# Fitting a nanobody to a Bacteroidales immunity protein

Our target is an Immunity protein 40 domain-containing protein from Bacteroidales: MKKYYSLMELGIDAYAFPKQQALIIISKLKEKYVPILGGDVYCLNNRLITDSYDSWYCNLEAGETQQHFVERSCLVAKKYIENYPENDIVKKLFSIVTETDIFKYIE

Our starting binder is a 125-residue nanobody: EVQLVESGGGVVQPGGSLRLSCAASGFTLSDYPMYWYRQAAGIERELIAAISPHGRLRYVDSVKGRFTISRDNSENTMYLQMNSLRAEDTGLYYCARGSPDTSTGSFRSGQIDSWGQGTLVTVSS

Modelled complex:
């Protein structure tokens, strides 16, 4: 299983990651003080990527400090991905949305 | 109160176009994942298009390249532009708001907390 997948076959200029790699990326984003605005879920079946149309989001709350928002948004993303159901036949891929290009943080 | 009101349905010939609107009230449309579903007679509602809070557009294969979902945040309205319509596109079209998960950040397909009333699209010669 690759560490990341291009979504260009779906017409999306972004990448998606298997659960374990997505969790690693979230840890790196937290270390770099980067909030996670949300993400989208895709399905991987035998090499074919399809859209699940599931997503999550995390909005800055009124009065919330930037430090708290980073911590909360990363925790929200982590819990969402950890608890997302998958099986051995249809694996799931997660895109992660940040304000700037996420690829800067996975290299 | 959360309300979703669809409009723009009608009768059109094959190959024609229609633009559906979904006017939202009681919430900010761009804060939620939003969906278009359709239902043909005798069939369950099927998802056809989605727009994420961050503006990501998604389509099922049967409509990809023919339908375009969009939104206008200043009017709090979502749209579905339908081109190259076919007889199999006939049905009742619904907009829907995805249910937010405020405790764990979990959203799942089929977790819809609000539906519009639907607008009928008939494609016939």
């Amino acid at each position: 299983m690759k560490k990341y997948y291009s979504l260009m076959e779906l017409g999306i200029d972004a990448y998606a990651f298997p659960k374990q790699q997505a969790l690693i990326i979230i840890s790196k984003l937290k270390e770099k003080y980067v909030p996670i605005l949300g993400g989208d879920v895709y399905c991987l079946n035998n090499r074919l990527i399809t859209d699940s149309y599931d997503s999550w989001y995390c909005n800055l709350e009124a009065g919330e400090t930037q430090q708290h928002f980073v911590e909360r948004s990363c925790l929200v993303a982590k819990k969402y991905i950890e608890n997302y159901p998958e099986n051995d036949i249809v694996k799931k891929l997660f895109s992660i949305v940040t304000e700037t290009d996420i690829f800067k943080y996975i290299e | 109160e959360v309300q979703l009101v669809e409009s723009g349905g009608g009768v059109v010939q094959p190959g024609g176009s229609l633009r559906l609107s979904c006017a939202a009230s009681g919430f900010t449309l761009s804060d939620y994942p939003m969906y278009w579903y359709r239902q043909a007679a005798g069939i369950e509602r099927e998802l056809i298009a989605a727009i994420s809070p961050h503006g990501r557009l998604r389509y099922v294969d049967s409509v990809k390249g023919r339908f375009t979902i969009s939104r206008d945040n200043s009017e709090n309205t979502m749209y579905l532009q339908m081109n190259s319509l076919r007889a199999e596109d006939t049905g009742l079209y619904y907009c829907a708001r995805g249910s937010p998960d405020t405790s764990t950040g979990s959203f799942r397909s089929g977790q819809i907390d609000s539906w519009g009333q639907g607008t009928l699209v008939t494609v016939s010669s």

The site combines the target's acidic Asp40, Asp51 and Asp54, its aromatic Tyr53, Tyr57 and Tyr80, and a patch around Gly38 and Val97. The nanobody meets it mainly through its CDR loops. Numbering is sequential along each chain, without an antibody scheme.

All the structures and binding effects here are computed predictions, not measurements. Each step mutates the current lead, meaning the best binder so far, and only an improvement is carried forward.

## The binder's CDR2 and neighbouring loops

We begin with His54Leu and Pro100Ile. His54 rests on target Gly38 and Val97, while Pro100 grazes target Tyr57. This binder is a weaker predicted hit than the start. It has no reliable modelled placement, so contacts cannot tell us why.

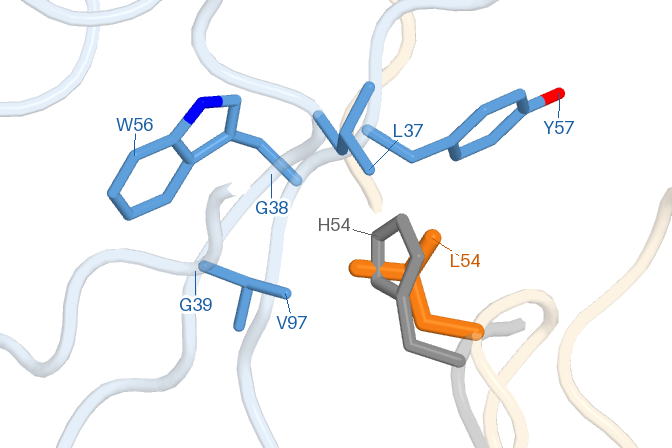
His54Leu, with the old side chain gray, the new one orange, and target residues including Gly38 and Val97 blue. These views use one predicted model apiece and draw its polar contacts as dashes; a bond that most other predictions lack is treated as absent in the text.

Next come Tyr35Asn and Arg56Asn. Tyr35 brushes target Tyr53; Arg56 lies against target Ile12 and forms a salt bridge with Asp40. The binder bearing both is predicted to stick worse than the current lead. Its position is uncertain, but losing the positive charge may contribute.

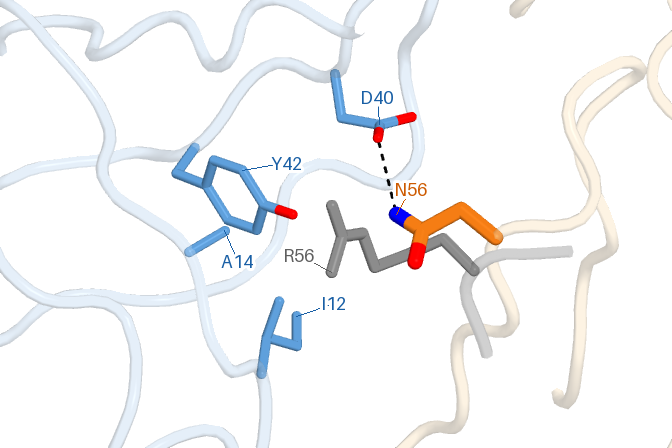
Arg56Asn beside target Ile12, Asp40 and Tyr42.

Arg56Val replaces the same salt-bridging arginine, while Thr104Trp changes a residue skimming target Val76, Lys79 and Tyr80. Following these mutations, the complex is computed to be less stable. No clear arrangement emerges; the missing charge or tryptophan's bulk could be responsible.

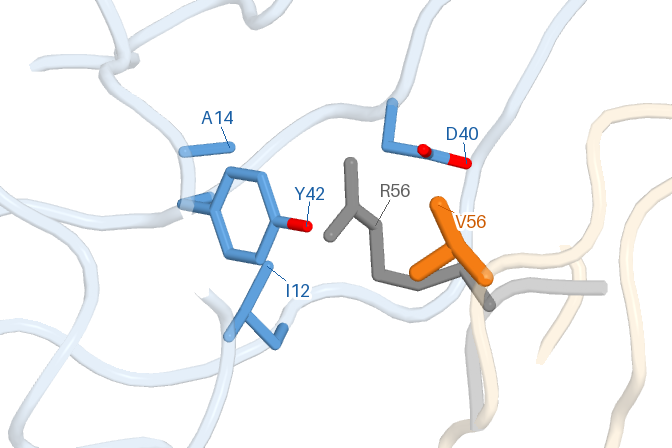
Arg56Val with target Ile12, Ala14 and Asp40.

Now take Pro53Ser and Gly105Pro. Pro53 sits against target Tyr57, and Gly105 just reaches target Trp56, Val76 and Tyr80. In the prediction, the pair appears to impair binding severely. The geometry is unresolved, though moving proline's rigidity from one loop to another could distort both.

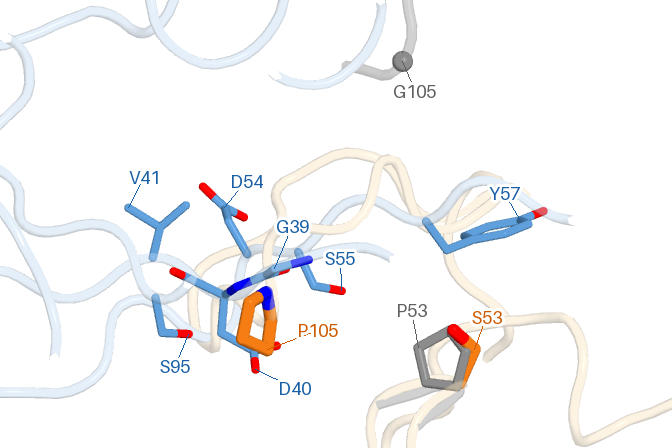
Gly105Pro and Pro53Ser, laid onto the earlier design's pose, with target Asp40, Ser55 and Tyr57.

Here we examine Arg56Gly and Arg58Asn. Both arginines pair with target Asp40, and Arg58 also engages target Asp51, Tyr53 and the Asp54 backbone. Predicted binding is greatly diminished. There is no dependable structure, but the acidic patch presumably misses its positive partners.

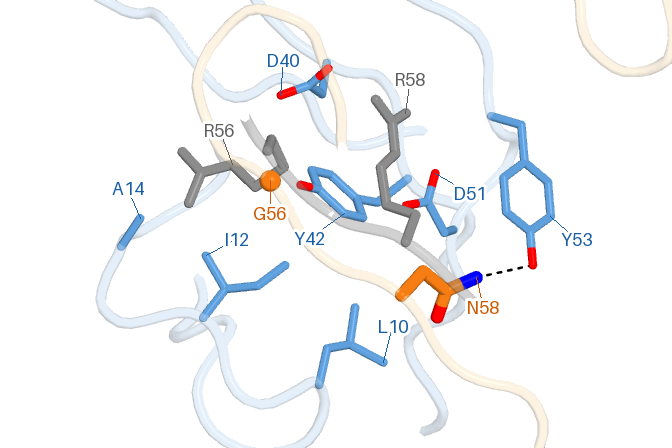
Arg58Asn and Arg56Gly near target Asp40, Asp51 and Tyr53.

The next step combines His54Tyr and Ser109His. His54 contacts target Gly38 and Val97, and Ser109's backbone hydrogen-bonds to target Asp54. Put simply, this binder is expected to stick more tightly, and it becomes the current lead. Tyr54 spreads across target Leu37 through Asp40, Tyr57 and Val97, hydrogen-bonding to Asp40 and the Gly39 backbone. His109 keeps the backbone bond and adds contact with target Tyr53. A larger ring with a polar tip seems to suit position 54, although either mutation could contribute.

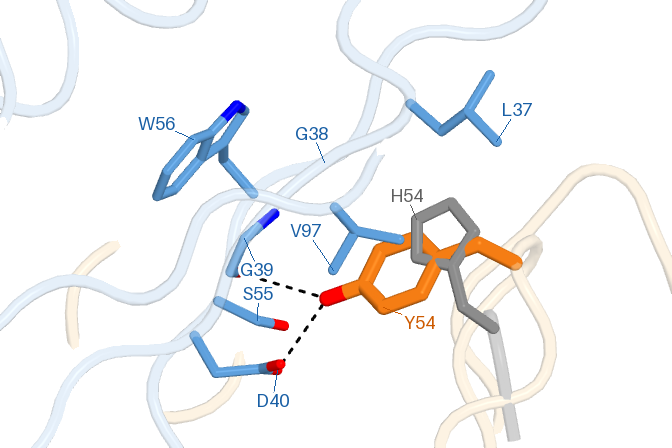
His54Tyr among target Gly38, Gly39, Asp40 and Val97.

From there, Pro33Val changes a residue resting on target Tyr57, and Arg56Asn changes a salt-bridge partner of target Asp40. This binder is a far weaker predicted hit than the current lead. It cannot be placed with confidence; lost charge and altered CDR1 shape are both plausible causes.

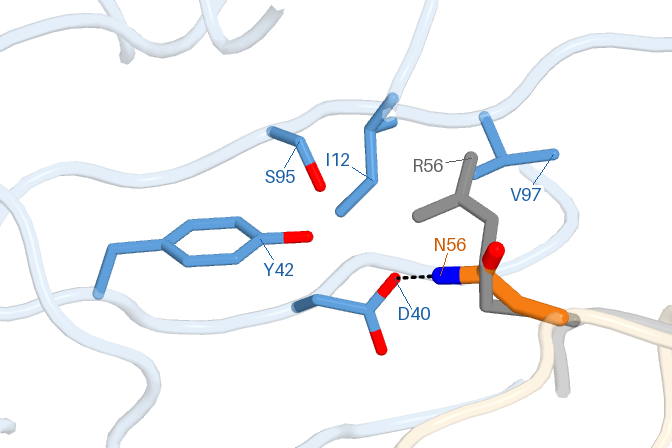
Arg56Asn with target Asp40, Tyr42 and Ser95.

## The target's strands and acidic patch

Consider Tyr54Phe with Arg58His. Tyr54 hydrogen-bonds to target Gly39 and Asp40, while Arg58 pairs with target Asp40 and Asp51. The binder bearing these is predicted to stick far worse than the current lead. Both new rings still touch the target, but those hydrogen bonds and salt bridges vanish, suggesting that packing alone cannot replace them.

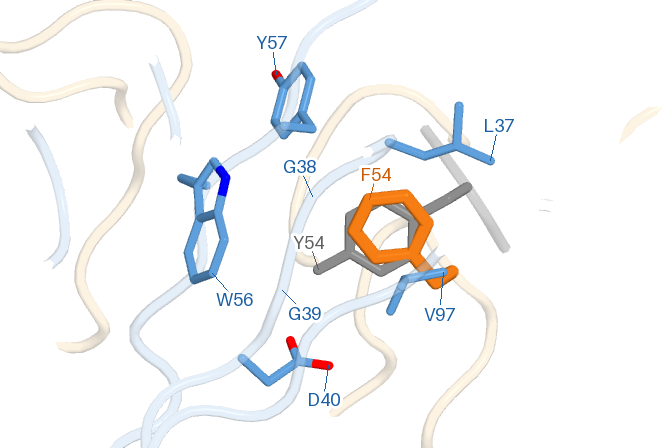
Tyr54Phe beside target Gly39, Asp40 and Val97.

Pro33Leu and Tyr54Met both replace residues lying against target Tyr57. Following this step, the modelled complex is much less stable. Leu33 only grazes target Ser55, and Met54 reaches target Leu37, Gly38 and Val97 without hydrogen bonds. These flexible chains probably fit less well than the rings they replace.

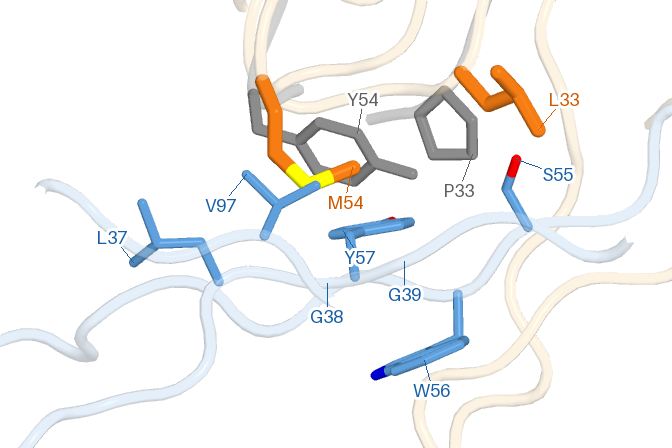
Tyr54Met and Pro33Leu with target Ser55, Tyr57 and Val97.

Now we have Asp31Thr and Tyr54Gln. Asp31's backbone bonds to target Asn59, and Tyr54 covers the patch around target Gly38. The pair appears to impair computed binding sharply. Thr31 makes only glancing contact. Gln54 bonds to the target's Leu37 backbone but covers less of the patch, so polarity without a ring seems insufficient.

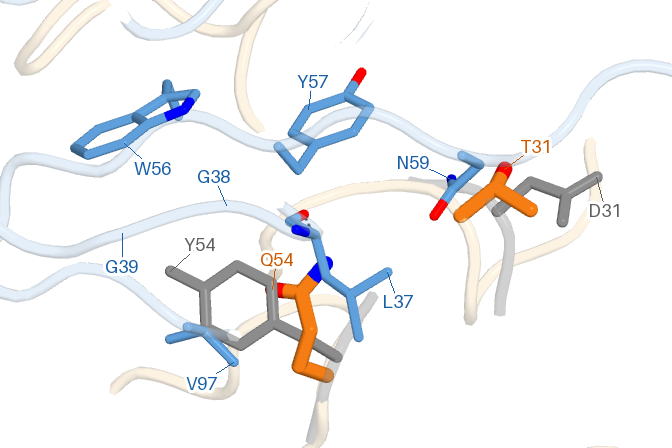
Tyr54Gln and Asp31Thr near target Leu37, Asn59 and Val97.

Here we examine Tyr54Phe with Phe107Tyr. Tyr54 bonds to target Gly39 and Asp40; Phe107 lies on target Tyr80 and Asn83 through Pro85. Predicted binding is diminished. Phe54 retains much of the packing without the hydrogen bonds, while Tyr107 trades its packing for backbone bonds to target Ser55 and Tyr80. Either loss might matter.

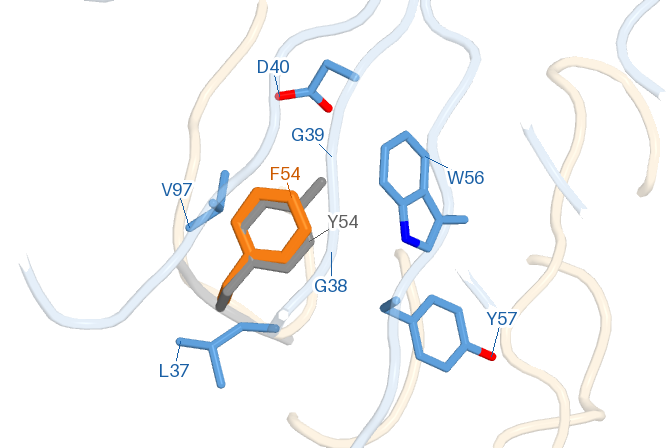
Tyr54Phe with target Gly38, Gly39 and Asp40.

Arg58Asn replaces the partner of target Asp40 and Asp51, and Thr104Asn replaces a residue brushing target Asn83. Put simply, this binder is expected to stick much less tightly. Asn58 hydrogen-bonds to target Asp51 and still meets Tyr53, while Asn104 touches only lightly. A neutral hydrogen bond is probably a poor substitute for charge pairing here.

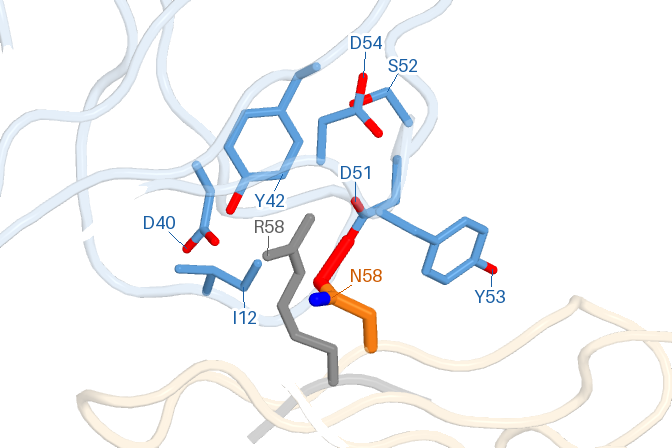
Arg58Asn beside target Asp40, Asp51 and Tyr53.

## Around the target's Tyr53 and Tyr57

Pro53Ile and Tyr54Gln change neighbours that both lean on target Tyr57. The resulting binder is a far weaker predicted hit than the current lead. Without a trustworthy placement, we can only suspect lost ring packing or a reshaped CDR2.

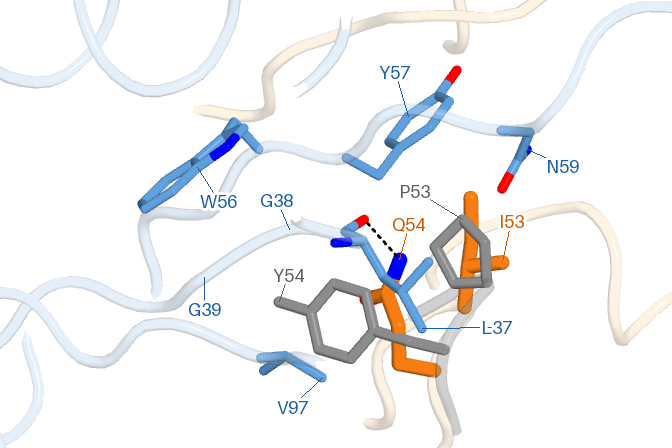
Tyr54Gln and Pro53Ile with target Gly38, Tyr57 and Val97.

Next are Ser52Met and Gly105Val, at positions with no consistent target contact in the current lead. The binder bearing them is predicted to stick better, so both carry forward. The nanobody shifts: Val105 lies against target Tyr57 and pairs backbone to backbone with Ser55, while binder Ser103 pairs likewise with target Tyr57. Binder Tyr54 and Arg58 gain bonds to target Ser55, Met52 makes light contact, and Phe107 leaves target Tyr80. Valine favors extended backbones and may encourage this strand-like pairing, though its effect is not separated from methionine's.

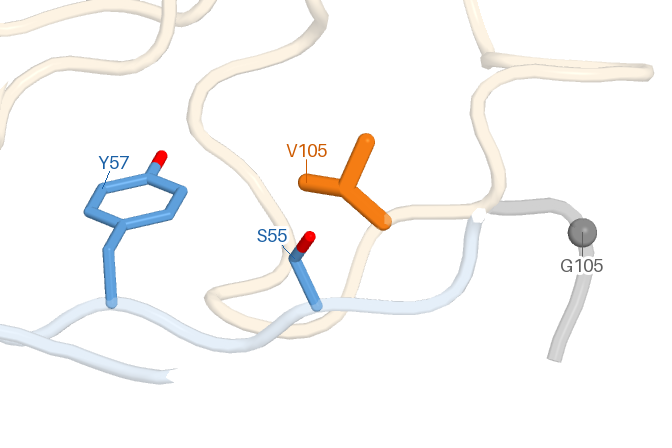
Gly105Val with target Ser55 and Tyr57, the old binder laid onto the new pose.

Now come Phe107Ser and Arg108Phe. Both old residues rest on target Tyr53, with Phe107 also bonding to its backbone. Following these mutations, the complex is predicted to be less stable. Phe108 keeps its contact, but Ser107 merely brushes target Asp54, and binder Ser103 and Val105 lose their backbone pairing. Bulk at 107 may help seat the whole loop.

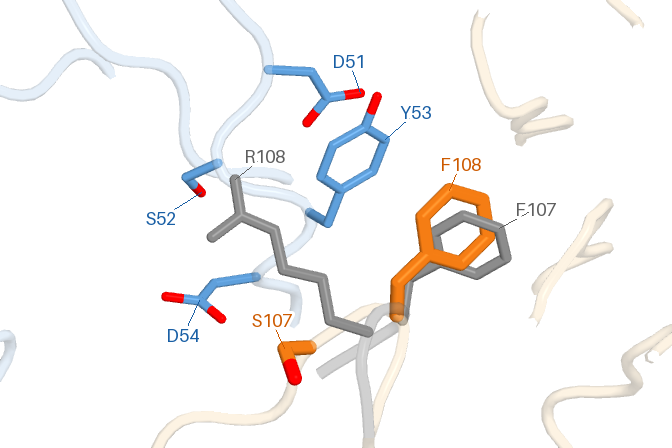
Arg108Phe and Phe107Ser near target Tyr53 and Asp54.

Take Tyr54Arg and Ser106Gly. Tyr54 now hydrogen-bonds to target Gly39, Asp40 and Ser55, and Ser106 to target Asp54. Together the mutations appear to impair predicted binding greatly. No convincing arrangement results; arginine may fit poorly despite the nearby acid, or glycine may loosen CDR3.

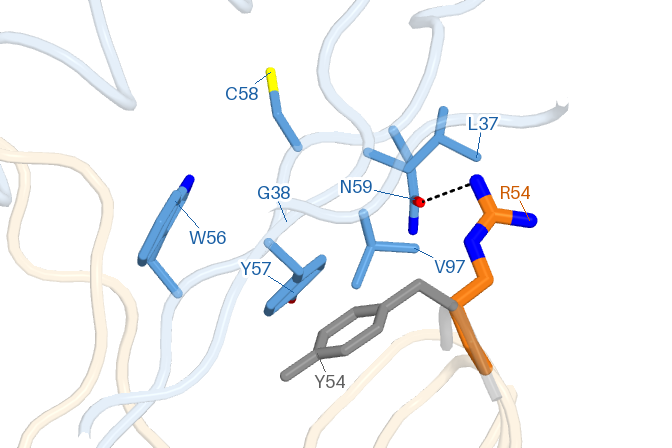
Tyr54Arg among target Leu37, Tyr57 and Val97.

Here we examine Tyr54Phe, removing that hydrogen-bonding hydroxyl, with Val105Leu, replacing a partner of target Ser55 and Tyr57. Computed binding is diminished. Phe54 packs broadly but forms no hydrogen bonds, Leu105 makes no lasting contact, and binder Ser103 loses its backbone pairing. Both the hydroxyl and valine's compact shape may matter.

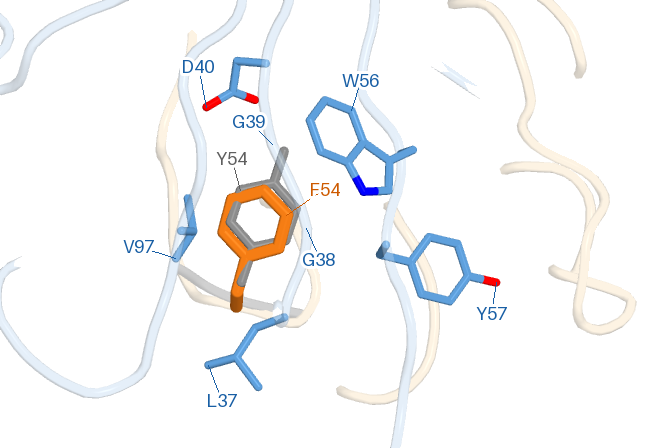
Tyr54Phe with target Gly39, Asp40 and Tyr57.

Then we have Phe107Leu and His109Ser. Phe107 holds target Tyr53 through packing and a backbone bond, while His109 no longer has a regular partner. Put simply, this binder is predicted to stick more tightly, and it becomes the current lead. Leu107 preserves both interactions, Ser109 remains unengaged, and binder Ser103 adds a bond to the target's Tyr57 backbone. The loop may settle better, but the contacts do not fully explain the gain.

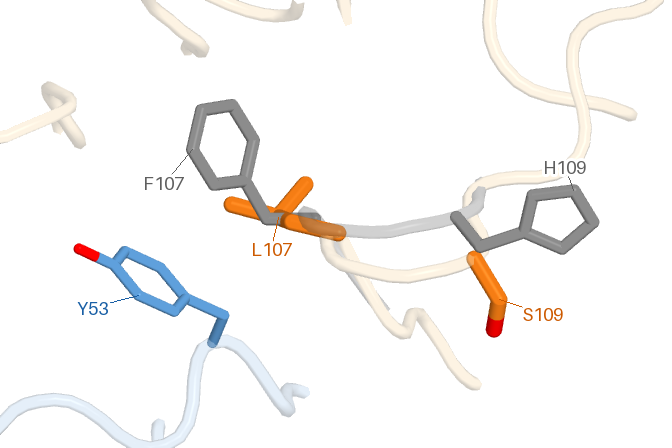
Phe107Leu and His109Ser with target Tyr53.

Consider Arg58Ile and Thr102Met. Arg58 forms salt bridges with target Asp40 and Asp51 and hydrogen bonds with Asp54 and Ser55; Thr102 grazes target Tyr57. This binder is a weaker predicted hit than the current lead. Ile58 retains only packing against target Tyr53, and Met102 stays peripheral. Binder Arg56 picks up target Asp51 and Tyr42, perhaps compensating in part.

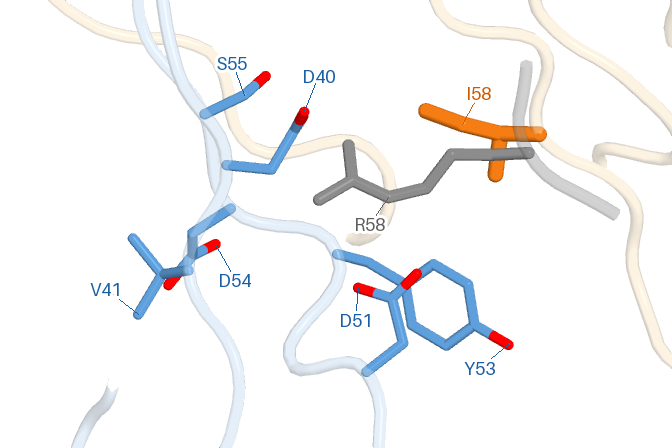
Arg58Ile beside target Asp40, Asp51 and Tyr53.

## The whole interface

The best design of the series carries Ser52Met, His54Tyr, Gly105Val and Phe107Leu, with position 109 back to serine. Its predicted binding is far better than the start's, and its interface is modelled with confidence.

Here is its sequence: EVQLVESGGGVVQPGGSLRLSCAASGFTLSDYPMYWYRQAAGIERELIAAIMPYGRLRYVDSVKGRFTISRDNSENTMYLQMNSLRAEDTGLYYCARGSPDTSTVSLRSGQIDSWGQGTLVTVSS

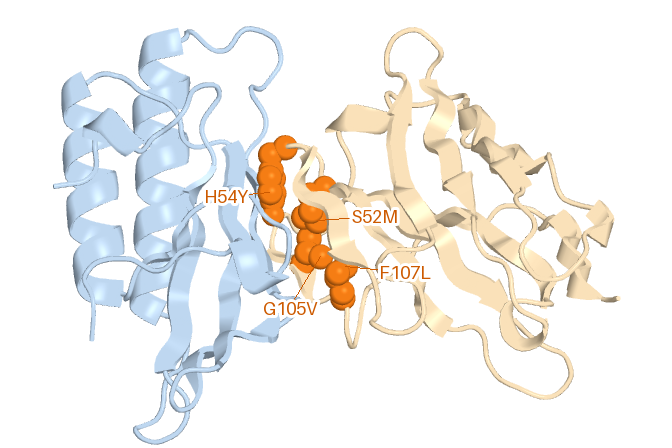
The final complex, with the target pale blue, the binder pale orange, and side chains that differ from the start as orange spheres.

So what does this target want? In CDR2, the predictions favor tyrosine at 54, its ring covering the patch around target Gly38 and Val97 and its hydroxyl available for hydrogen bonds. They favor arginines at 56 and 58, facing the acidic patch of target Asp40 and Asp51, and prolines at binder positions 33 and 53 against target Tyr57.

In CDR3, they favor a backbone that pairs with target Tyr53, Ser55 and Tyr57, with compact valine at 105, hydrogen-bonding serine at 106 and a hydrophobic residue such as leucine at 107.

Because the mutations come in pairs, each preference remains an inference. Still, the predictions argue against neutralizing either CDR2 arginine, replacing those prolines, giving up the ring or hydroxyl at 54, or disturbing CDR3's backbone pairing.